Designing a minibinder against a HicB family antitoxin

The target is a HicB family antitoxin from a type II toxin-antitoxin system of Phyllobacteriaceae, possibly just one domain of the protein. The binder is a 93-residue minibinder. All structures and binding effects here are computed, not measured.

Target sequence: MRIEHVALIHRLEDRRFRVSFPDVPQCIGTGGTPRRAVRSGRAALRKHIDSCVRRGSQLPVRSCFGPDIGDAFAMVFIAVECRERGGPTDGDPRTR

Starting binder: QSLVQRLQDGAKAKLENGKTYGKYSIRALLQEKTGTVYFVFQTKAPKDIKKATLIVNGKTYVEELIPLADDDEDEDEPEVVATFRIDLKELLQ

Structure prediction before any mutation:
């Protein structure tokens, strides 16, 4: 299953770049180039989605609205591959 | 069909060498506060290709390609993106 979110690339004061996902604020990437920041952000998104799948948590929902991006360096759509779970419905303790 | 969807569907994009390297996407997103439409052209391209052209509503725009690929594998045509930032009022003139 393919999961896709919009991401923003911002230039930081010290010539670094930051990748953020407006709909997945836990996921942030940084790097000394836009490519490295995107790679870092994509890895963070992949880990977050994999964790959600492993726990059976709801995946982040993509908004149809973008944030104000007036000073963003770039806007990109970043996708990760997500394994569907094998269908455990009661494998995890949910209460306690 | 929304205006942004119509602009997205009518948009065309190409790499500076005029070639296509597999599947690509063109996505548009309206930032209502600023009246800016962002067109995002994501494709594969050889590393020596640096620019892309967007053609939308009879107008032409050029932007730099930014690499998106994971470097886990050595690829001849890594994934790249061009982001076009266009004032909606100018686009519709």
């Amino acid at each position: 299953m393919r999961i896709e979110h919009v991401a923003l690339i911002h230039r930081l004061e010290d010539r670094r770049f930051r990748v953020s996902f407006p709909d997945v604020p836990q996921c942030i990437g940084t790097g000394g180039t836009p490519r490295r920041a995107v790679r870092s952000g994509r890895a963070a998104l992949r880990k977050h989605i994999d964790s959600c799948v492993r726990r059976g948590s709801q995946l982040p929902v993509r908004s149809c609205f973008g944030p104000d991006i007036g000073d963003a360096f770039a806007m990109v759509f970043i996708a990760v591959e997500c394994r569907e779970r094998g269908g455990p419905t009661d494998g995890d303790p949910r209460t306690r | 069909q929304s205006l942004v969807q119509r602009l997205q569907d009518g948009a065309k994009a190409k790499l500076e060498n005029g070639k296509t390297y597999g599947k690509y996407s063109i996505r548009a997103l309206l930032q209502e506060k600023t009246g800016t439409v962002y067109f995002v052209f994501q494709t594969k391209a050889p590393k020596d290709i640096k620019k892309a052209t967007l053609i939308v509503n009879g107008k032409t725009y050029v932007e730099e390609l930014i690499p998106l690929a994971d470097d886990d594998e050595d690829e001849d045509e890594p994934e790249v993106v061009a982001t076009f930032r266009i004032d909606l009022k100018e686009l519709l003139q």

The site on the target includes a largely hydrophobic strand from F73 to F77, a loop spanning R62 to I69, and a helix bearing P34, R35, V38 and R39. Each round makes swaps in the template, meaning the best design so far, and is judged against it. Swaps always refer to the binder, and target residues are identified as such.

Round 1 tries L29K+R85Y. Binder L29 rests on target G66 and M75, while binder R85 hydrogen-bonds to the backbone of target G70 and A72. Would the complex be more or less stable? Less stable, by prediction. No reliable pose emerges, so the cause is uncertain, though lysine's charge may suit that nonpolar patch poorly.

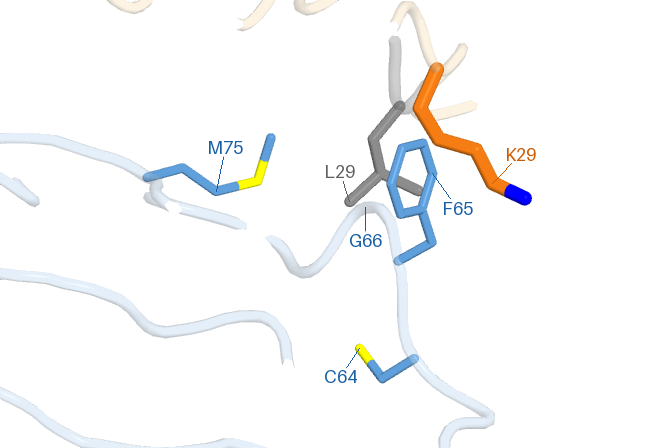
L29K, with the old side chain gray, the new one orange, and target C64, F65, G66 and M75 blue. Here and below, any dashes link polar atoms that lie close in one sampled model; the text follows the consensus of the predictions, so the two can differ.

Is round 2's D71M+V81L worth pursuing, given that binder D71 forms a salt bridge with target R35 and binder V81 touches target V76? Not for binding, which is predicted to stay about the same. Leucine keeps the valine's contact, while methionine finds no lasting partner. That salt bridge appears dispensable.

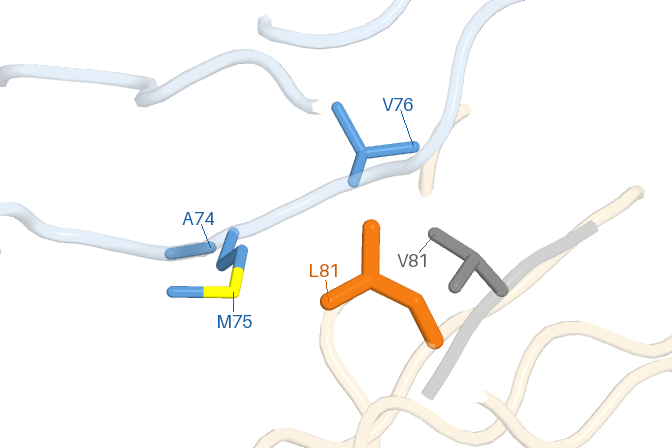
V81L beside target A74, M75 and V76.

Round 3 brings R27I+Q42L+R85Q. Binder R27 pairs with target E4, binder Q42 hydrogen-bonds to the backbone of target F77, and binder R85 to that of target G70 and A72. What is the binding outcome? Predicted binding is severely impaired. The binder cannot be placed with confidence, perhaps because several polar anchors change together.

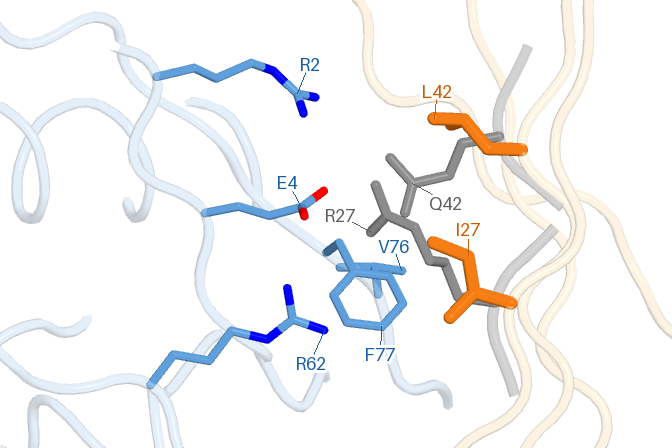
R27I+Q42L near target R2, E4, R62 and F77.

In round 4, L29A+Q31M replaces the leucine on target G66 and M75 and a glutamine on target P67 and D68. What is the impact on the bound state? It is destabilised in the model. Methionine keeps the glutamine's contacts, but alanine touches only target F65, and binder D71 loses its salt bridge. Reduced hydrophobic packing is a plausible cause.

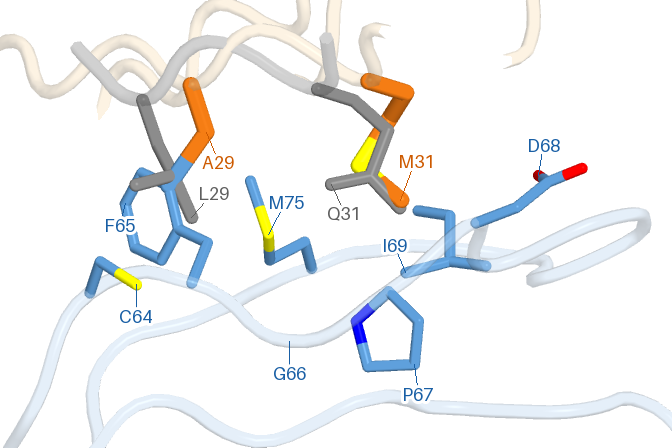
L29A+Q31M with target F65 to D68 and M75.

Round 5 makes Q42P+T83A, where the old side chains hydrogen-bond to the target backbone at F77 and M75, respectively. A help, a hindrance, or neither? A predicted hindrance. Neither new residue holds a contact, and binder L68 leaves target V38 and V76. New bonds to target R35 apparently cannot replace the grip on the strand.

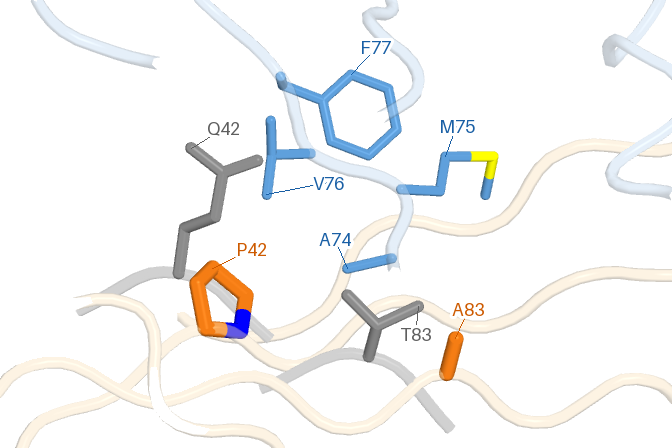
Q42P+T83A along target A74 to F77.

Round 6 tests Q8L+V81L+T83A. Binder Q8 has no regular target partner, whereas V81 meets target V76 and binder T83 meets target A74 and M75. Does this make the binder stickier? No, it is computed to be less sticky, with no dependable pose. Since round 2 tolerates V81L, suspicion falls on the other swaps, particularly the loss of threonine's hydroxyl.

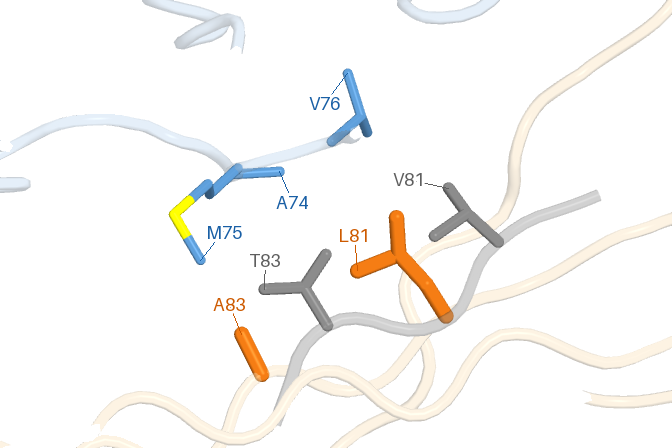
V81L+T83A facing target A74, M75 and V76.

If round 7's R27E+L29R replaces the arginine paired with target E4 and the leucine on target G66 and M75, would the complex be more or less stable? Less stable, the prediction says. The bound arrangement is unresolved, but glutamate could repel target E4, and arginine brings charge to a nonpolar contact.

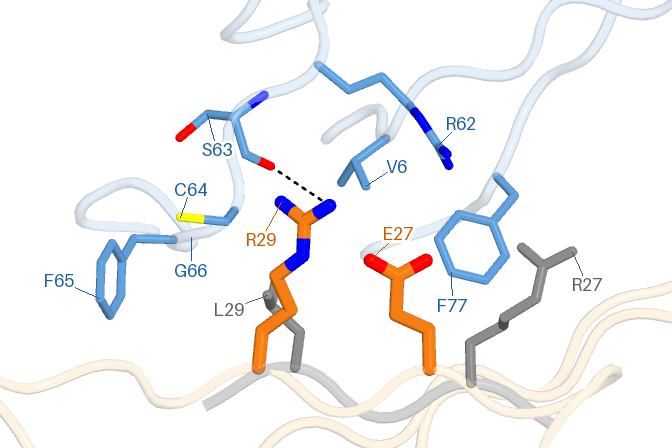
R27E+L29R near target V6, R62, G66 and F77.

Round 8 introduces L29Y+V40L+P67D. Binder L29 and V40 share target M75, V40 also meets target F77, and binder P67 lies against target R35. Is this variant worth pursuing? No, it is expected to bind worse. Tyrosine adds target V6, leucine trades target F77 for V76, and aspartate engages nothing consistently. The larger side chains may fit less comfortably despite their reach.

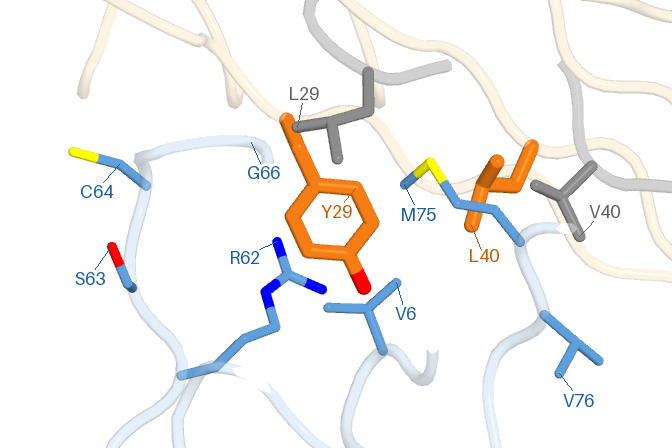
L29Y+V40L with target V6, G66, M75 and V76.

Round 9 tries G22A+L68I+P78K. Of the old residues, only L68 consistently touches the target, at V38 and V76. How does binding turn out? Greatly improved in the prediction, and this design becomes the template. Isoleucine keeps both partners and binder Q42 gains target V76, although binder L29 and T83 stop packing against target M75. These contacts do not explain so large a gain. Isoleucine's branching may fit better, or the other swaps may favor the bound shape; none is tested alone.

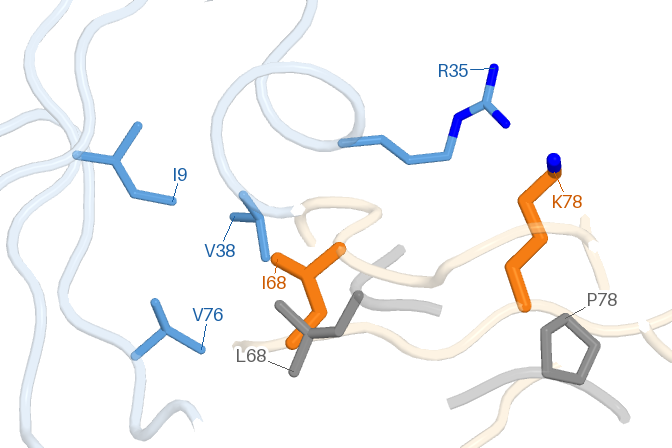
L68I+P78K with target I9, R35, V38 and V76.

Round 10 puts Q42S+V81L into the new template. Both old residues touch target V76, and Q42 also bonds to the backbone of target F77. What happens to the bound state? It is strongly destabilised in the model. Leucine still reaches target V76, but serine disengages and binder I68 loses target V38. Serine is probably too short to supply the hydrogen bond.

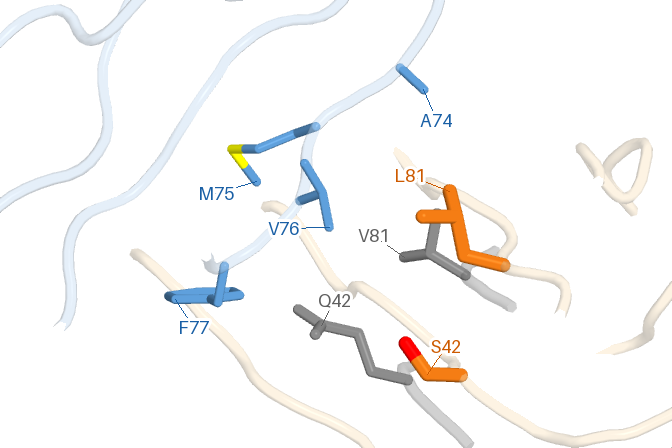
Q42S+V81L beside target A74 to F77.

Round 11 makes Q31N+Q42E+D71N, changing the residues that meet target D68, target V76 and F77, and target R35, respectively. Help, hindrance or neither? Neither, really, by prediction, so the template stays. Glutamate preserves the hydrogen bond to target F77, and binder N31 bonds to the backbone of target G66. Binder N71 lets go, but its neighbour D70 bridges to target R35, which may compensate.

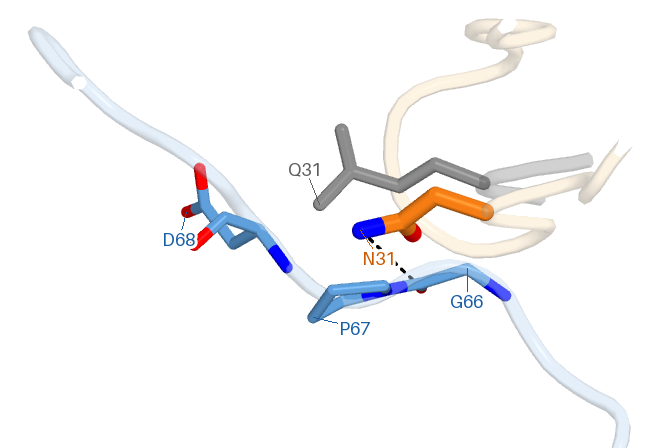
Q31N next to target G66, P67 and D68.

Does round 12's Q31N+Q42L, replacing the glutamines on target D68 and on target V76 and F77, make the binder stickier? No, it is predicted to be far less sticky. Asparagine lies against target G66, and leucine makes no lasting contact. With Q31N tolerated in round 11, the likelier culprit is leucine, whose side chain cannot hydrogen-bond.

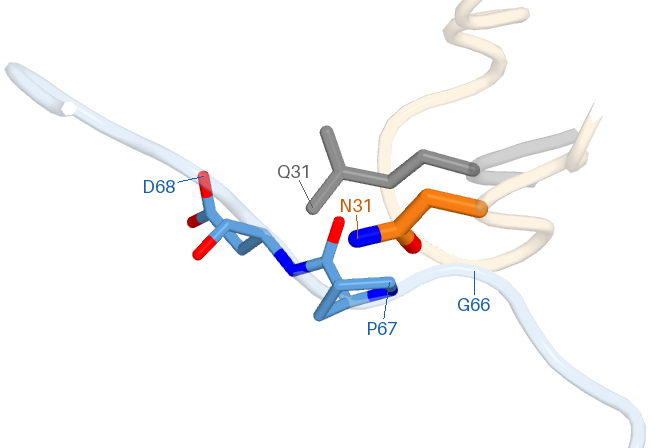
Q31N against the target loop at G66 to D68.

Round 13 tests L30N+D70Y+T83Y. Binder L30 shares a backbone hydrogen bond with target G66, binder D70 grazes target R39, and binder T83 bonds to the backbone of target M75. Would the complex be more or less stable? Much less stable, as computed. Without a trustworthy pose, contacts cannot say which swap is responsible.

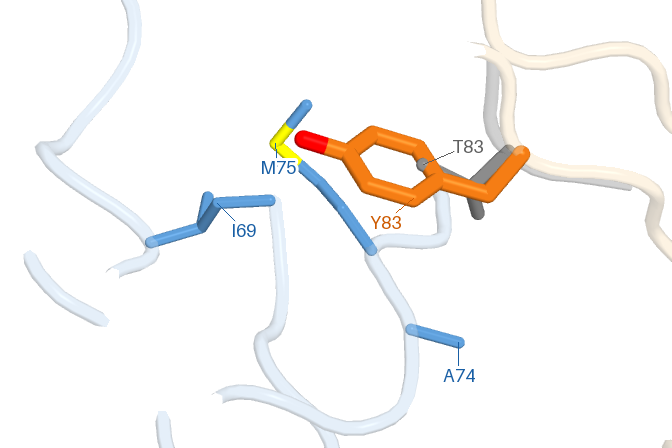
T83Y near target I69, A74 and M75.

Is round 14's P67E+A69S worth pursuing, where binder P67 bonds backbone to backbone with target R35 and binder A69 only brushes it? Not for binding, which the model leaves essentially unchanged, so the template stands. Glutamate forms a salt bridge with target R35, and serine's backbone hydrogen-bonds to it. The cost of drawing charged groups out of water may cancel the benefit.

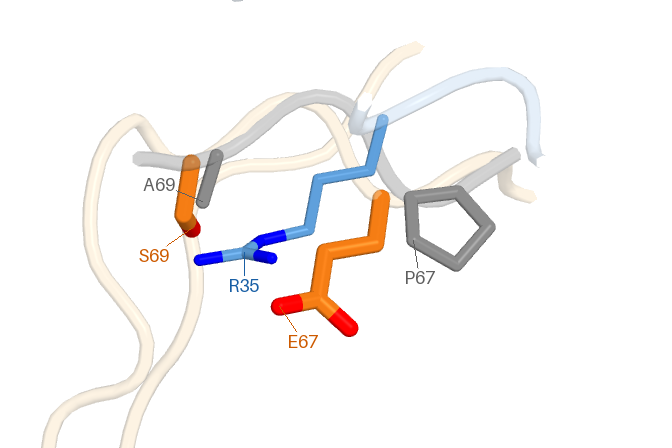
P67E+A69S around target R35.

Round 15 brings Q42M+D71E+V81S. The old residues provide, in order, the hydrogen bond to target F77, a salt bridge with target R35 and packing against target V76. What is the binding outcome? Heavily impaired, by prediction. Methionine touches target F77 without the bond, glutamate has no stable partner, and serine merely skims target M75 and V76. Losing both polar and hydrophobic hold on the strand probably matters most.

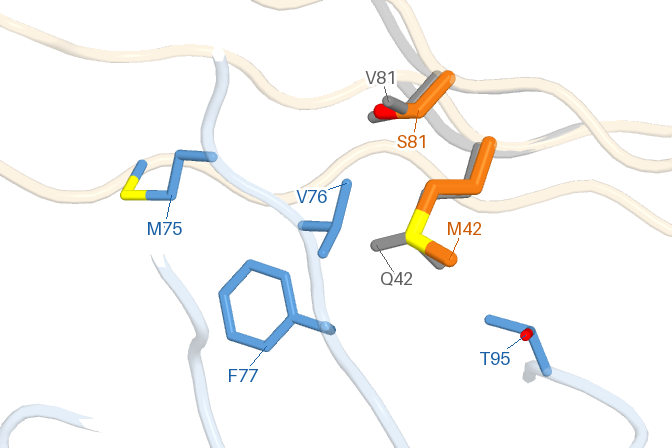
Q42M+V81S with target M75, V76 and F77.

In round 16, I66L+I68M+D71W changes the binder loop. Its I66 sits on target P34 and F73, its I68 on target V38 and V76, and its D71 on target R35. How is the bound state affected? It is predicted to be greatly destabilised. Leucine retains only target F73, methionine shifts to target P34 and the backbone of R35, and tryptophan holds no contact. The loop seems to need a close fit against the two target valines.

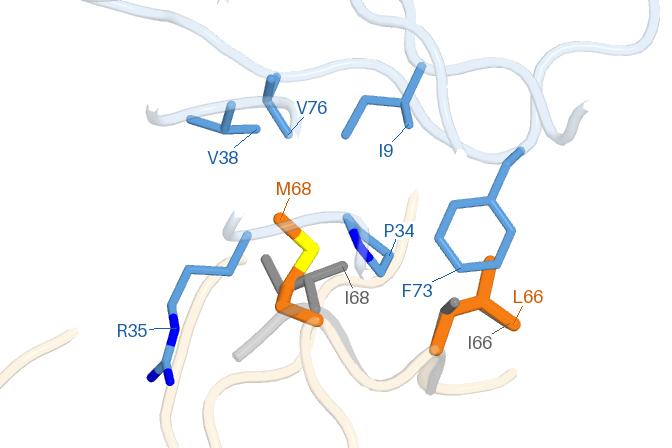
I66L+I68M near target P34, V38, F73 and V76, with the old binder overlaid on the new pose.

Round 17 tries V40W+I68V+D70E. Binder V40 covers target M75 and F77, binder I68 meets target V38 and V76, and binder D70 just reaches target R39. A help, a hindrance, or neither? A major hindrance in the computation, with no convincing pose. Tryptophan may crowd the interface while valine underfills its place.

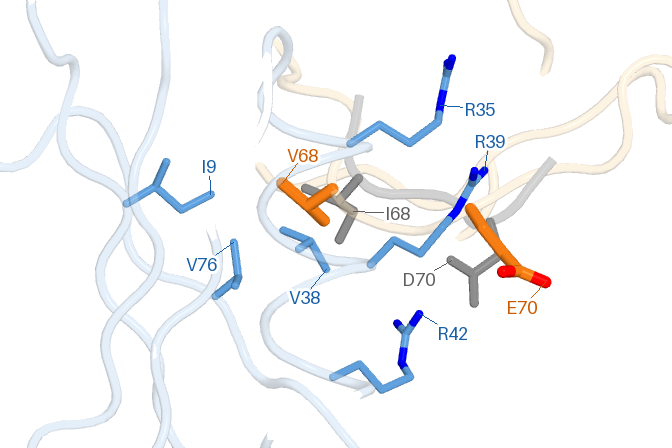
I68V+D70E with target R35, V38, R39 and V76.

Round 18 makes R27K+Q31S+Q42S, at residues whose partners include target E4, D68 and F77, respectively. Is the binder stickier? No, less sticky, as modelled. Lysine keeps the salt bridge to target E4 and packing against target F77, but binder S31 hardly reaches the target loop and binder S42 loses contact. The shortened glutamines are the likelier cause.

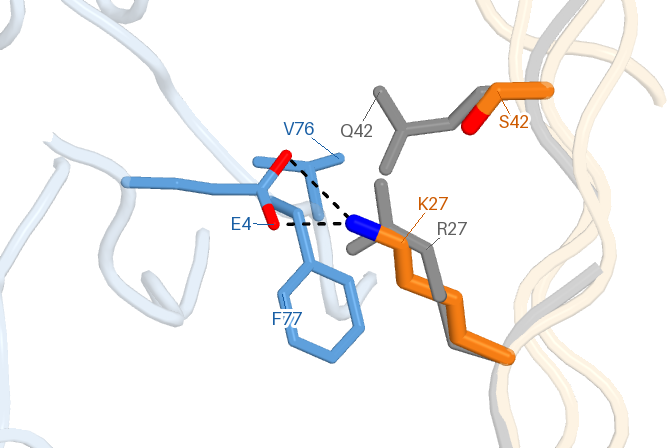
R27K+Q42S near target E4, V76 and F77.

Round 19 tests T83F+R85A. In the template, T83 hydrogen-bonds to the backbone of target M75, and binder R85 leans on target I69. Would the complex be more or less stable? More stable, by prediction, and both swaps enter the template. Phenylalanine nestles against target I69, F73, A74 and M75, alanine stays out of contact, and binder Y38 gains a hydrogen bond to the backbone of target P67. Hydrophobic burial plausibly outweighs the lost threonine bond. The contrast with tyrosine in round 13 could reflect its hydroxyl, the accompanying swaps, or room freed here by R85A.

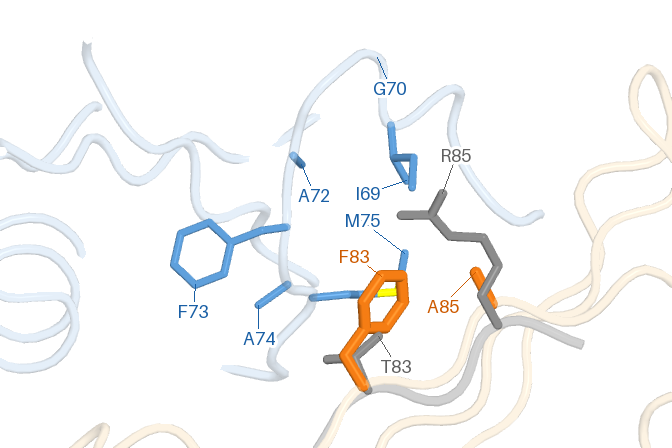
T83F+R85A with target I69, F73, A74 and M75.

The best design overall carries G22A+L68I+P78K+T83F+R85A. It is predicted to bind far better than the starting binder, and its interface is modelled with confidence.

Final binder: QSLVQRLQDGAKAKLENGKTYAKYSIRALLQEKTGTVYFVFQTKAPKDIKKATLIVNGKTYVEELIPIADDDEDEDEKEVVAFFAIDLKELLQ

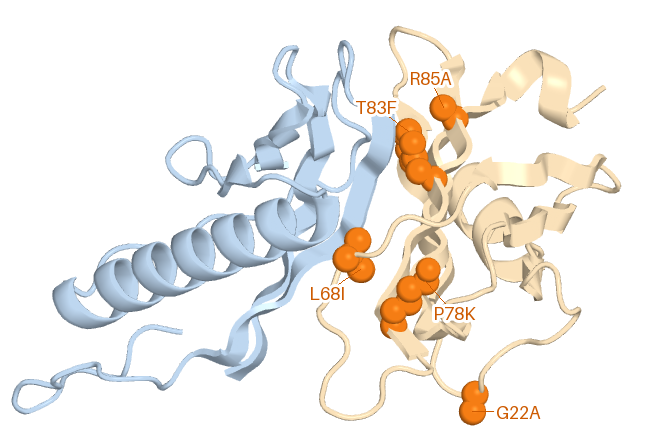
The whole final complex, with the target pale blue, the binder pale orange, and side chains that differ from the start as orange spheres.

So what does this target want from a binder? The predictions favor well-fitted hydrophobic side chains over its strand and the neighbouring loop and helix: leucine at binder position 29, valine at 40, isoleucines at 66 and 68, and phenylalanine at 83 paired with alanine at 85. Binder A22 and K78 accompany the large gain without steady target contacts. Because every round combines swaps, these individual preferences are inferences.

Among polar contacts, the predictions favor glutamine or glutamate at binder position 42 to bond with the backbone of target F77, and a positive side chain at binder position 27 to pair with target E4. Binder Y38 and the backbone of binder L30 hold the target loop. Binder D70 pairs with target R35 and R39, although removing or adding a salt bridge to target R35 can leave predicted binding unchanged.

Designs fare worse in the predictions when they give up the hydrogen bond at binder position 42, put charge or a very different size at 29, enlarge 40, shrink 81 to serine or 83 to alanine, or draw 68 away from target V38 and V76.